The target is a type II toxin-antitoxin system VapC family toxin from Thermoanaerobacterales.

Target sequence: MLYKNYLLDTTAIIEVLRGNKSIKKLIERWLDEGNNIYYSTLSVYEVYSGMREGEEKGVKAFFEGFSCYNLTPPIAEQAGKWTIYYRKKGITISGFDALIGATAYLNKCMLVTANVKLFPMLEETQIYKH

Starting nanobody, numbered sequentially along the chain: DVQLVESGGGLVQPGGSLRLSCAASGRISIFDLLGWFRQAPGKAREFVVAISRGGTTFDAVSLEGRFTISRDNAKNTVYLQINSLRPEDTAVYYCASIPSGLRNDDITASSVEYWGQGTLVTVSS

Structure prediction before any mutation:
């Protein structure tokens, strides 16, 4: 019937790459229900910059299996506005978290993350803690 | 559950080529590799090659590129092209579904989730 878009943040992707069965089953269930699964170009950078020797094939195989949302000027603009807004409140948001949050927000995705508190710009209904 | 059915085995001469097929039925995890192991007489099953749903290949280090895997996702089928066949390639070739790993050496017979029944390849001099 209605479907949802899920955006995997870097923590979710790393858990899949490490063989975590529960998140793999969760993603498969979402796909069985007709939902869409995405990742961000920002997570591509983070995963490749943190991978160990010999891991590139497994990383490549993962990203080939899903669709990517690219960083766009509107996403960067939204992330920048949130950075200023929260800084005035004494809250520092990392640039990557702001950009990933903006990717999820503007593409109407449920953000899948282990670190809900890093995304104060998103409503609780827009975040799935894994 | 998943069923894997191999075909294409047979008798070939050294230096020849052979193409094996494996038709998968049932639900294959999007995270699983499909691939091939082989078992020569008196030896343990050894990893040959595997391929992800997206086309990334994982090869056993010792095979010198003579084994080429491809995958047709629409038919849920993987193919193994074996070139420059040698007598030591004589084995039962098993199709396998393999939970994904990050490295080639993570792929062992103990990690296989589903096995096919095997197809015999005989290379006679």
């Amino acid at each position: 019937m209605l479907y949802k878009n899920y955006l995997l943040d870097t923590t979710a992707i790393i858990e899949v790459l490490r063989g975590n069965k529960s998140i793999k089953k969760l993603i498969e269930r979402w796909l069985d229900e007709g939902n869409n699964i995405y990742y961000s170009t920002l997570s591509v950078y983070e995963v490749y910059s943190g991978m160990r020797e010999g891991e590139e094939k497994g990383v490549k195989a993962f990203f080939e299996g899903f669709s990517c949302y690219n960083l766009t000027p509107p996403i960067a603009e939204q992330a920048g506005k949130w950075t200023i807004y929260y800084r005035k409140k004494g809250i520092t948001i990392s640039g990557f978290d702001a950009l990933i949050g903006a990717t999820a927000y503007l593409n109407k995705c449920m953000l899948v993350t282990a670190n809900v508190k890093l995304f104060p710009m998103l409503e609780e209904t827009q975040i799935y803690k894994h | 559950d998943v069923q894997l059915v191999e075909s294409g085995g047979g008798l070939v001469q050294p230096g020849g080529s052979l193409r094996l097929s494996c038709a998968a039925s049932g639900r294959i995890s999007i995270f699983d590799l499909l691939g091939w192991f082989r078992q020569a007489p008196g030896k343990a099953r050894e990893f040959v090659v595997a391929i992800s749903r997206g086309g990334t290949t994982f090869d056993a280090v010792s095979l010198e590129g003579r084994f080429t895997i491809s995958r047709d996702n629409a038919k849920n089928t993987v193919y193994l092209q074996i070139n420059s066949l040698r007598p030591e390639d004589t084995a039962v070739y098993y199709c396998a579904s393999i939970p994904s790993g990050l490295r080639n050496d993570d792929i062992t017979a103990s990690s296989v989730e589903y096995w096919g029944q095997g197809t015999l390849v005989t290379v006679s001099s």

The structures and binding outcomes described here are all computed predictions, not measurements.

## Trial 1: Ser29Asn/Arg103Leu

In the starting nanobody, our first reference, Ser29 in CDR1 hydrogen-bonds to target Glu28, and Arg103 in CDR3 to the backbone of target Glu53. With both replaced, predicted binding is much weaker. The variant cannot be placed reliably on the target. Leucine cannot donate a side-chain hydrogen bond, but either edit could be responsible.

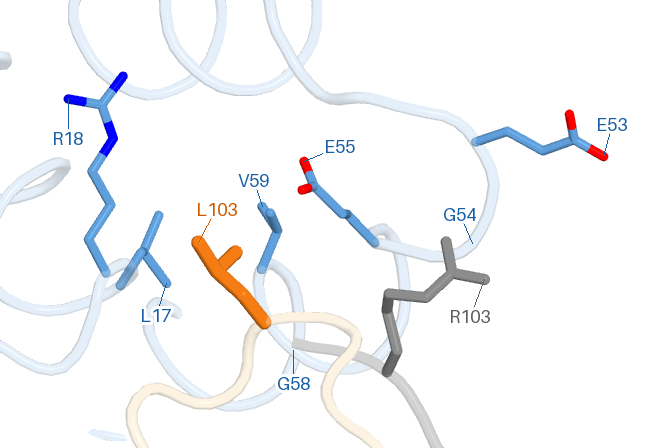
Arg103Leu, overlaid on the earlier pose near target Glu53, Gly54 and Glu55, with the old side chain gray, the new one orange and target residues blue. Throughout, dashed lines are the polar contacts of just the one model drawn; the text follows the consensus of the predictions, so the two can differ.

## Trial 2: Ile30Ser/Thr56Asn

Ile30 in CDR1 lies against target Glu28 and Phe66, while Thr56 in CDR2 touches target Lys57 and Ala61 and hydrogen-bonds to Glu64. Predicted binding weakens sharply, and no convincing pose emerges. Both edits trade a branched side chain for a more polar one, so lost nonpolar packing is a plausible cause.

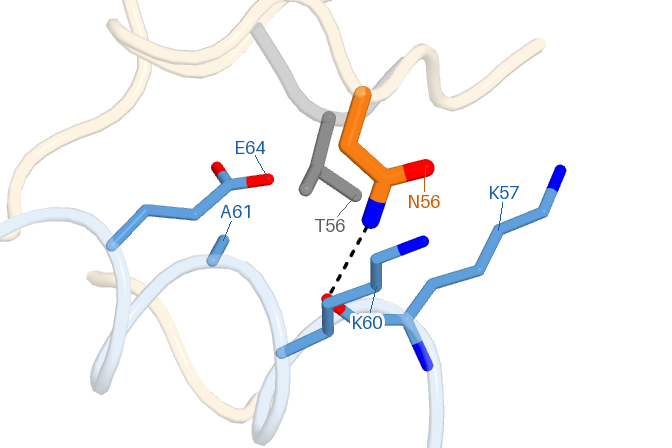
Thr56Asn beside target Lys57, Ala61 and Glu64.

## Trial 3: Ser52Ala/Ser111Glu

Ser52 in CDR2 grazes target Ala61 and Glu64, and Ser111 in CDR3 has no persistent contact. The pair gives stronger predicted binding and becomes the reference.

Ala52 only brushes target Ala61, and Glu111 finds no steady partner. Elsewhere, hydrogen bonds involving backbone atoms appear from binder Thr56, Ser100 and Leu102 to target Glu64, Lys24 and Leu17, respectively. Ser100 gives up its earlier bond to target Lys24, and Leu102 leaves target Gly58. The benefit may be indirect, through a resettling of the loops.

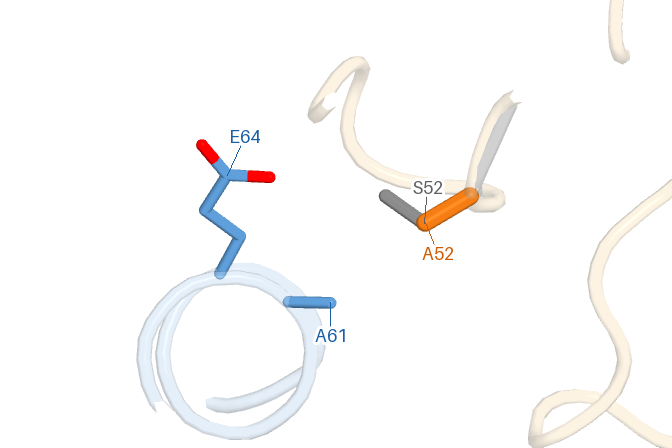
Ser52Ala near target Ala61 and Glu64.

## Trial 4: Thr56Trp/Thr57Asp

In CDR2, Thr56 rests on target Lys57 and Ala61 and bonds to Glu64, while Thr57 makes a backbone hydrogen bond to target Lys57. Here predicted binding is far weaker, with no dependable pose to inspect. Tryptophan may be too bulky for a site so close to the target helix, though the aspartate could also contribute.

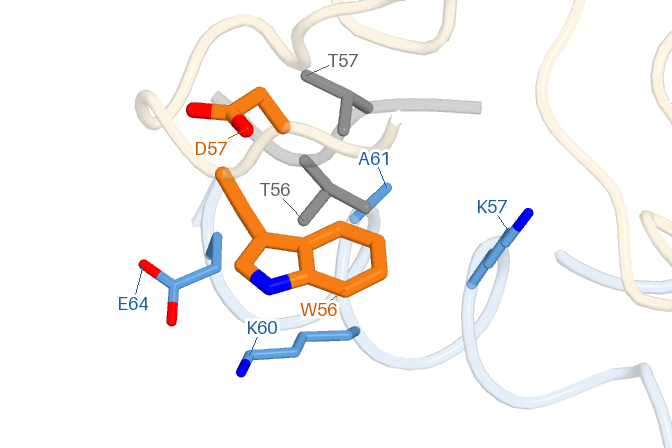
Thr56Trp/Thr57Asp alongside target Lys57, Lys60, Ala61 and Glu64.

## Trial 5: Leu102Tyr/Asp106His

Leu102 in CDR3 contacts target Leu17 and Glu55, with a main-chain hydrogen bond to the former. Binder Asp106 has no steady partner. Predicted binding strengthens, and both edits pass into the reference.

Tyr102 keeps the leucine's contacts and adds target Arg18 and Val59, while His106 stays uninvolved. Binder Arg103 gains a main-chain bond to target Gly58, and binder Asp105 packs against target Lys57 in a salt bridge. The larger ring probably fills this partly polar site better, although the edits are not separated here.

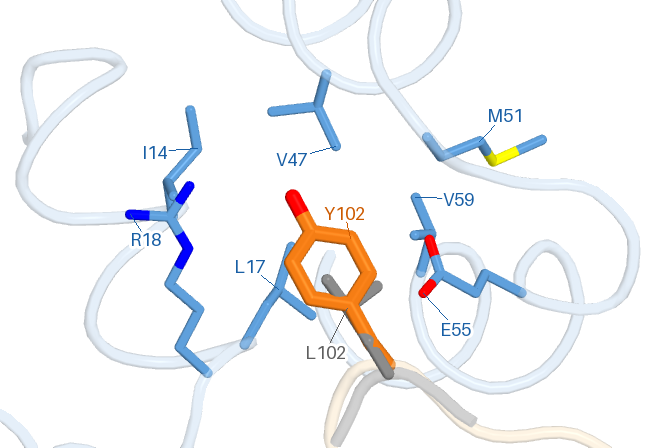
Leu102Tyr among target Leu17, Arg18, Glu55 and Val59.

## Trial 6: Phe31Tyr/Pro99Leu

Phe31 in CDR1 nestles among target Val16, Lys24, Ile27, Glu28, Phe62 and Phe66, whereas Pro99 in CDR3 just skims target Lys24. The result is much weaker predicted binding, without a well-defined pose. A hydroxyl may be unwelcome in that largely nonpolar pocket, and removing proline may also loosen CDR3.

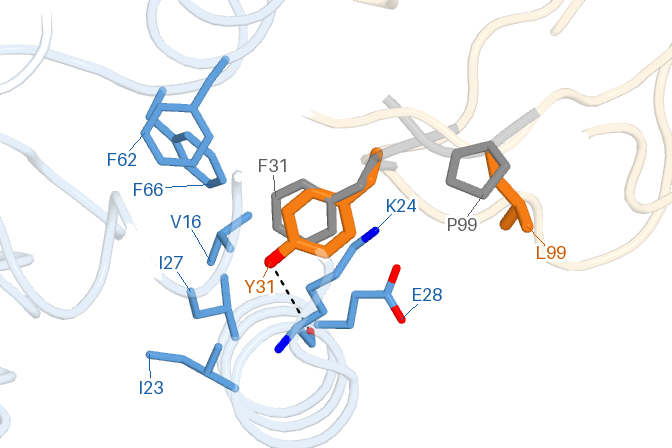
Phe31Tyr/Pro99Leu with target Val16, Lys24, Ile27, Phe62 and Phe66.

## Trial 7: Gly54Ala/Gly55Asp

Both of these CDR2 glycines lie at the fringe of target Glu64. Giving them side chains makes predicted binding weaker. Ala54 now packs against target Glu64, but Asp55 has no lasting contact. In CDR3, Arg103 loses its bond to target Gly58, and Asp105 shifts from target Lys57 to target Gly54. The CDR2 turn may need glycine's flexibility, or may tolerate an acid poorly near the glutamate.

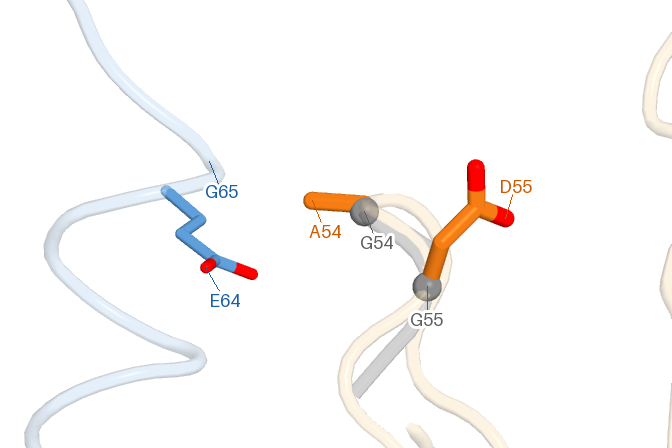
Binder Gly54Ala/Gly55Asp next to target Glu64 and Gly65.

## Trial 8: Tyr102Leu/Asp105Glu

Tyr102 spans target Leu17, Arg18, Glu55 and Val59, and Asp105 pairs with target Lys57. Predicted binding comes out weaker than for the reference. Leu102 no longer reaches target Arg18 or Val59, Glu105 lies on target Gly54 without the salt bridge, and binder Arg103 loses its main-chain bond. Since His106 is still present, this supports tyrosine as the useful edit in trial 5, with Glu105 as a complication.

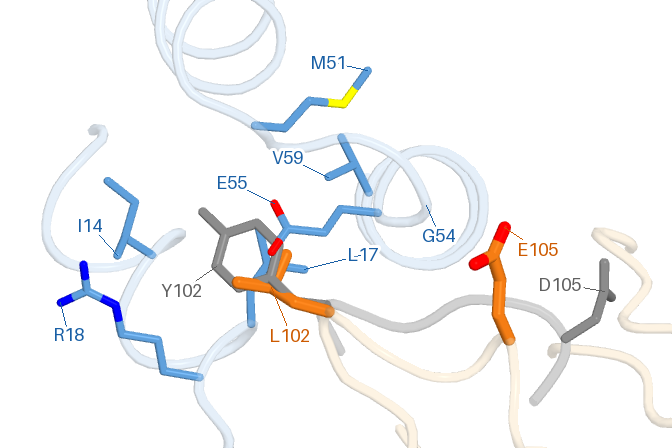
Tyr102Leu/Asp105Glu near target Leu17, Arg18, Gly54, Glu55 and Val59.

## Trial 9: Tyr102Asn/Asp105Asn

Small neutral amides now replace both the ring beside target Leu17 and the charge facing target Lys57. This leaves predicted binding far weaker. Asn102 holds no steady contact, even through its backbone, and Asn105 merely grazes target Gly54. Binder Ser100 regains a backbone bond to target Lys24, but Arg103 loses its own to target Gly58. Asparagine is probably too small and polar to seat position 102.

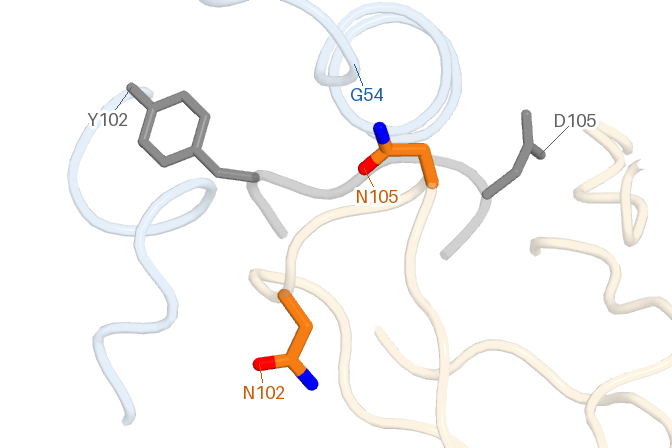
Tyr102Asn/Asp105Asn near target Gly54, with the earlier binder overlaid on the new pose.

## Trial 10: Gly54Ile/Arg103Leu

Binder Gly54 scarcely meets target Glu64, and binder Arg103 shares a main-chain hydrogen bond with target Gly58. Predicted binding is much weaker with these hydrophobic replacements, and the pose is too uncertain to read. Arg103Leu was also in trial 1, which makes it suspect, but a branched residue in the CDR2 turn could be disruptive too.

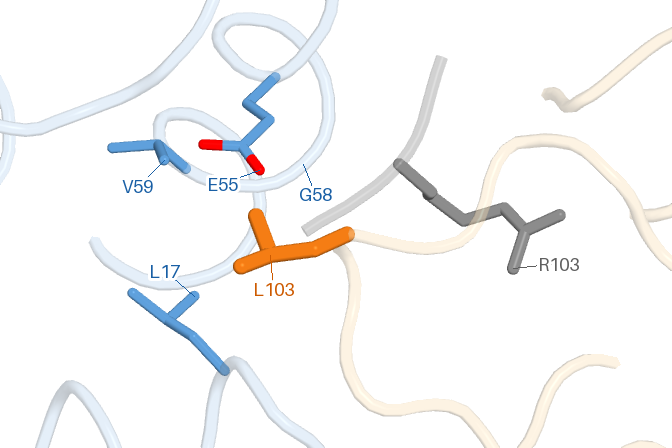
Arg103Leu beside target Glu55, Gly58 and Val59.

## Trial 11: Pro99Arg/Ser100Pro

These CDR3 residues touch the target only lightly, Pro99 at Lys24 and Ser100 at Lys24, Gly58 and Ala61. Changing them greatly weakens predicted binding. Arg99 finds no stable partner, and Pro100 only skims target Lys24. Binder Ile30 gains target Leu31 but loses its packing and backbone bond with Glu28, and binder Tyr102 loses target Val59. Moving the proline probably reshapes CDR3 and shifts the neighboring contacts.

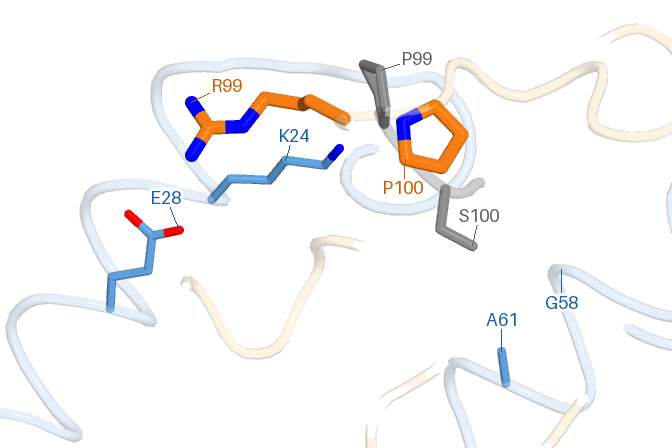
Pro99Arg/Ser100Pro with target Lys24, Glu28, Gly58 and Ala61.

## Trial 12: Tyr102Trp/Arg103Thr

Tyr102 covers target Leu17, Arg18, Glu55 and Val59, next to the backbone bond from Arg103 to target Gly58. The variant has weaker predicted binding.

Trp102 actually touches more of the target, adding Ile14, Val47 and Met51. However, Thr103 loses the backbone bond and only brushes target Glu55, and binder Asp105 exchanges its salt bridge for contact with target Gly54. Either the bulkier ring or the loss of arginine may offset the extra packing.

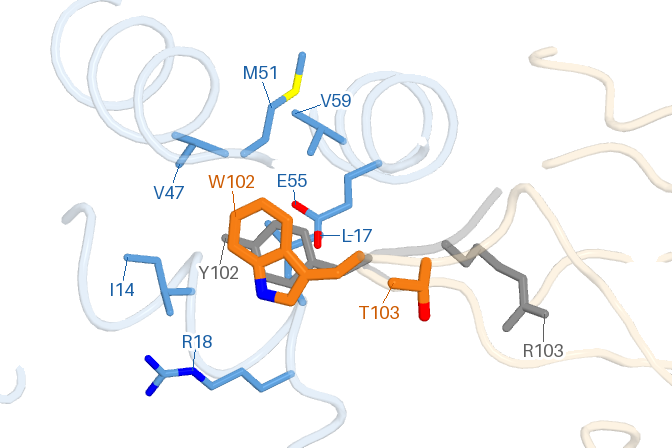
Tyr102Trp/Arg103Thr among target Ile14, Leu17, Val47, Met51 and Glu55.

## Trial 13: Gly55Asp/Tyr102Arg

Gly55 in CDR2 sits at the edge of target Glu64, and Tyr102 fills its site by target Leu17 and Arg18. Predicted binding becomes far weaker. Asp55 gains a backbone hydrogen bond to target Glu64, but Arg102 retains only the main-chain bond to target Leu17. Binder Ile30, Arg103 and Asp105 also lose contacts. A flexible cation is probably a poor substitute for a ring beside the target's own arginine.

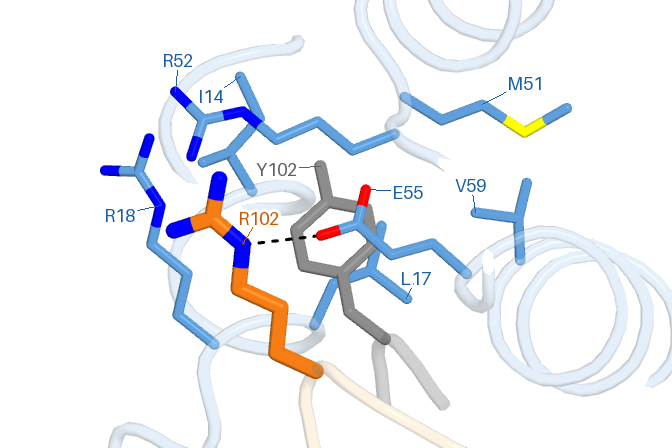
Tyr102Arg near target Leu17, Arg18, Glu55 and Val59.

## Trial 14: Phe31Asp/Arg103Tyr

Phe31 occupies the pocket lined by target Val16, Ile27, Phe62 and Phe66, and Arg103 bonds through its backbone to target Gly58. Much weaker predicted binding follows, and the nanobody has no reliable placement. Burying a carboxylate among nonpolar side chains is the likeliest problem, though the tyrosine's share is unknown.

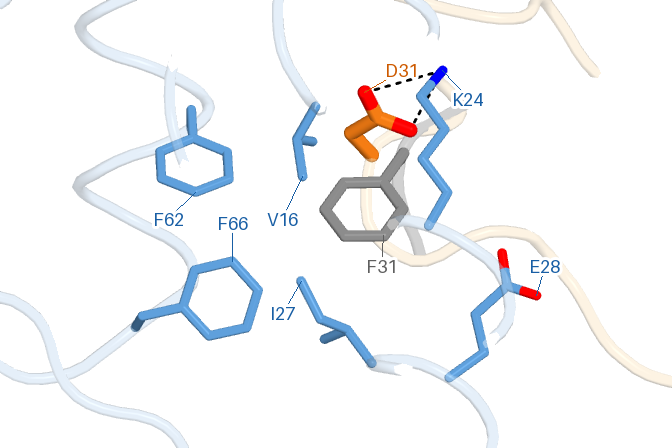
Phe31Asp amid target Val16, Ile27, Phe62 and Phe66.

## Trial 15: Ser100Tyr/Asn104Ser

In CDR3, Ser100 makes glancing contact with target Lys24, Gly58 and Ala61, as Asn104 does with target Gly54. Predicted binding is stronger, and this variant takes over as the reference.

Tyr100 lies against target Gly58, Ala61 and Phe62, while Ser104 has no steady contact. Binder Ile30 gains target Leu31, and binder Phe58 gains target Ala61. The small glycine and alanine probably leave room for a ring on the helix face, making tyrosine the likelier contributor. Binder Arg103 loses its backbone bond and Asp105 trades its salt bridge for target Gly54, so neither interaction appears essential.

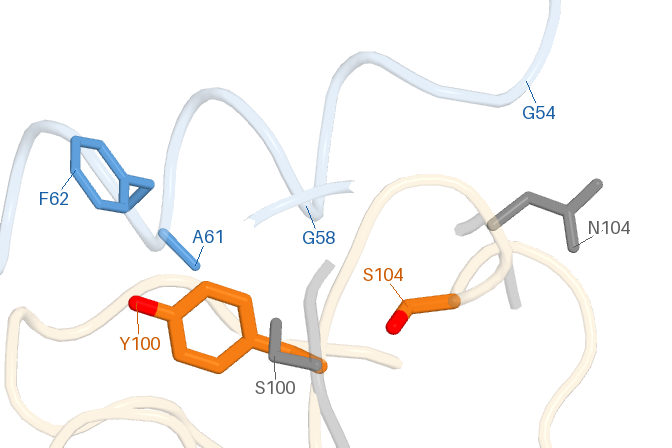
Ser100Tyr/Asn104Ser alongside target Gly54, Gly58, Ala61 and Phe62.

## Trial 16: Phe31Val/Tyr100Leu

Both binder rings touch target Phe62, Phe31 from its pocket and Tyr100 from the helix face at Gly58 and Ala61. With aliphatic side chains instead, predicted binding is far weaker. Val31 reaches only target Lys24 and Phe66, and Leu100 keeps target Ala61 and Phe62 but loses Gly58. New CDR1 contacts, including a salt bridge from binder Asp32 to target Lys24, do not compensate for what is probably an underfilled pocket.

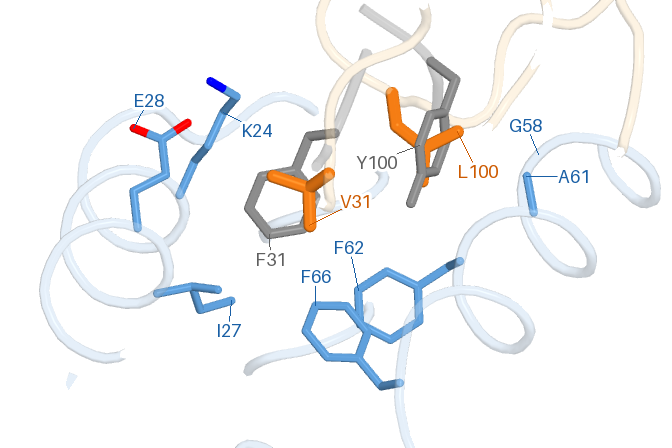
Phe31Val/Tyr100Leu with target Lys24, Gly58, Ala61, Phe62 and Phe66.

## Trial 17: Phe31Tyr/Asp105Glu

Phe31 reaches target Ile27, Phe62 and Phe66 within its pocket, and Asp105 rests on target Gly54. These conservative edits make predicted binding much weaker.

Tyr31 keeps target Val16, Lys24 and Glu28 and hydrogen-bonds to the Lys24 backbone, but loses Ile27 and both phenylalanines. Binder Ile30 and Phe58 let go of target Leu31 and Ala61, respectively. Glu105 keeps the aspartate's contact, so the hydroxyl probably does the damage by drawing the ring away from the nonpolar lining, consistent with trial 6.

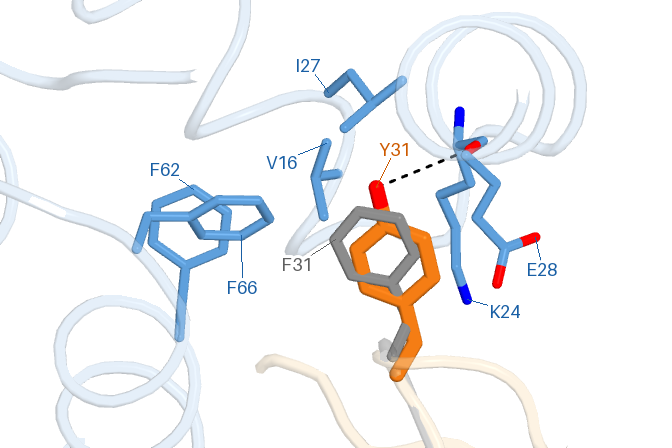
Phe31Tyr among target Val16, Lys24, Ile27, Glu28, Phe62 and Phe66.

## What the predictions favor

The best design is the reference from trial 15, carrying Ser52Ala/Ser100Tyr/Leu102Tyr/Asn104Ser/Asp106His/Ser111Glu. Its predicted binding is much stronger than the starting nanobody's, and its interface is modelled with confidence.

Final sequence: DVQLVESGGGLVQPGGSLRLSCAASGRISIFDLLGWFRQAPGKAREFVVAIARGGTTFDAVSLEGRFTISRDNAKNTVYLQINSLRPEDTAVYYCASIPYGYRSDHITASEVEYWGQGTLVTVSS

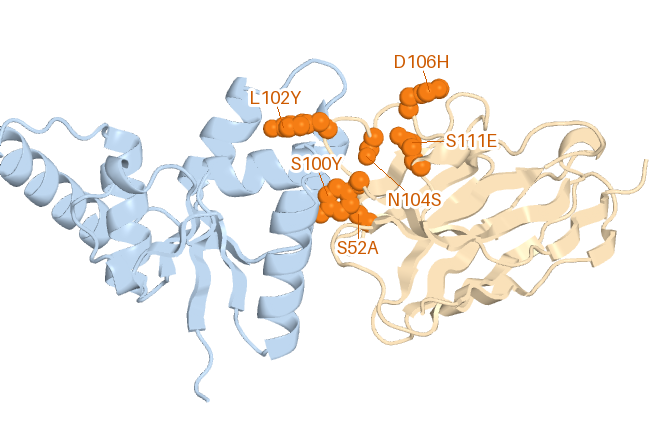
The final complex, with the target pale blue, the binder pale orange and side chains that differ from the start as orange spheres.

The predictions favor three aromatic anchors on the binder. Position 31 suits phenylalanine, with no polar tip, in the pocket around target Ile27, Phe62 and Phe66. Position 100 suits tyrosine over target Gly58 and Ala61. Position 102 suits tyrosine against target Leu17, Arg18, Glu55 and Val59, with its backbone bonded to Leu17.

Around these, the favored CDR1 keeps Arg27 paired with target Asp32, Ser29 bonded to target Glu28, and a nonpolar Ile30 on target Leu31 and Phe66. CDR2 keeps a compact Thr56 bonded to target Glu64, with Thr57 and Phe58 at target Lys57.

The predictions disfavor smaller or more polar residues at binder position 31, asparagine or arginine at 102, replacing the CDR2 glycines, Thr56 or Arg103, and moving the CDR3 proline. Every trial paired its edits, so these preferences are inferences, best supported at positions 31 and 102. Overall, well-fitted rings appear to matter more here than an added salt bridge or sheer bulk.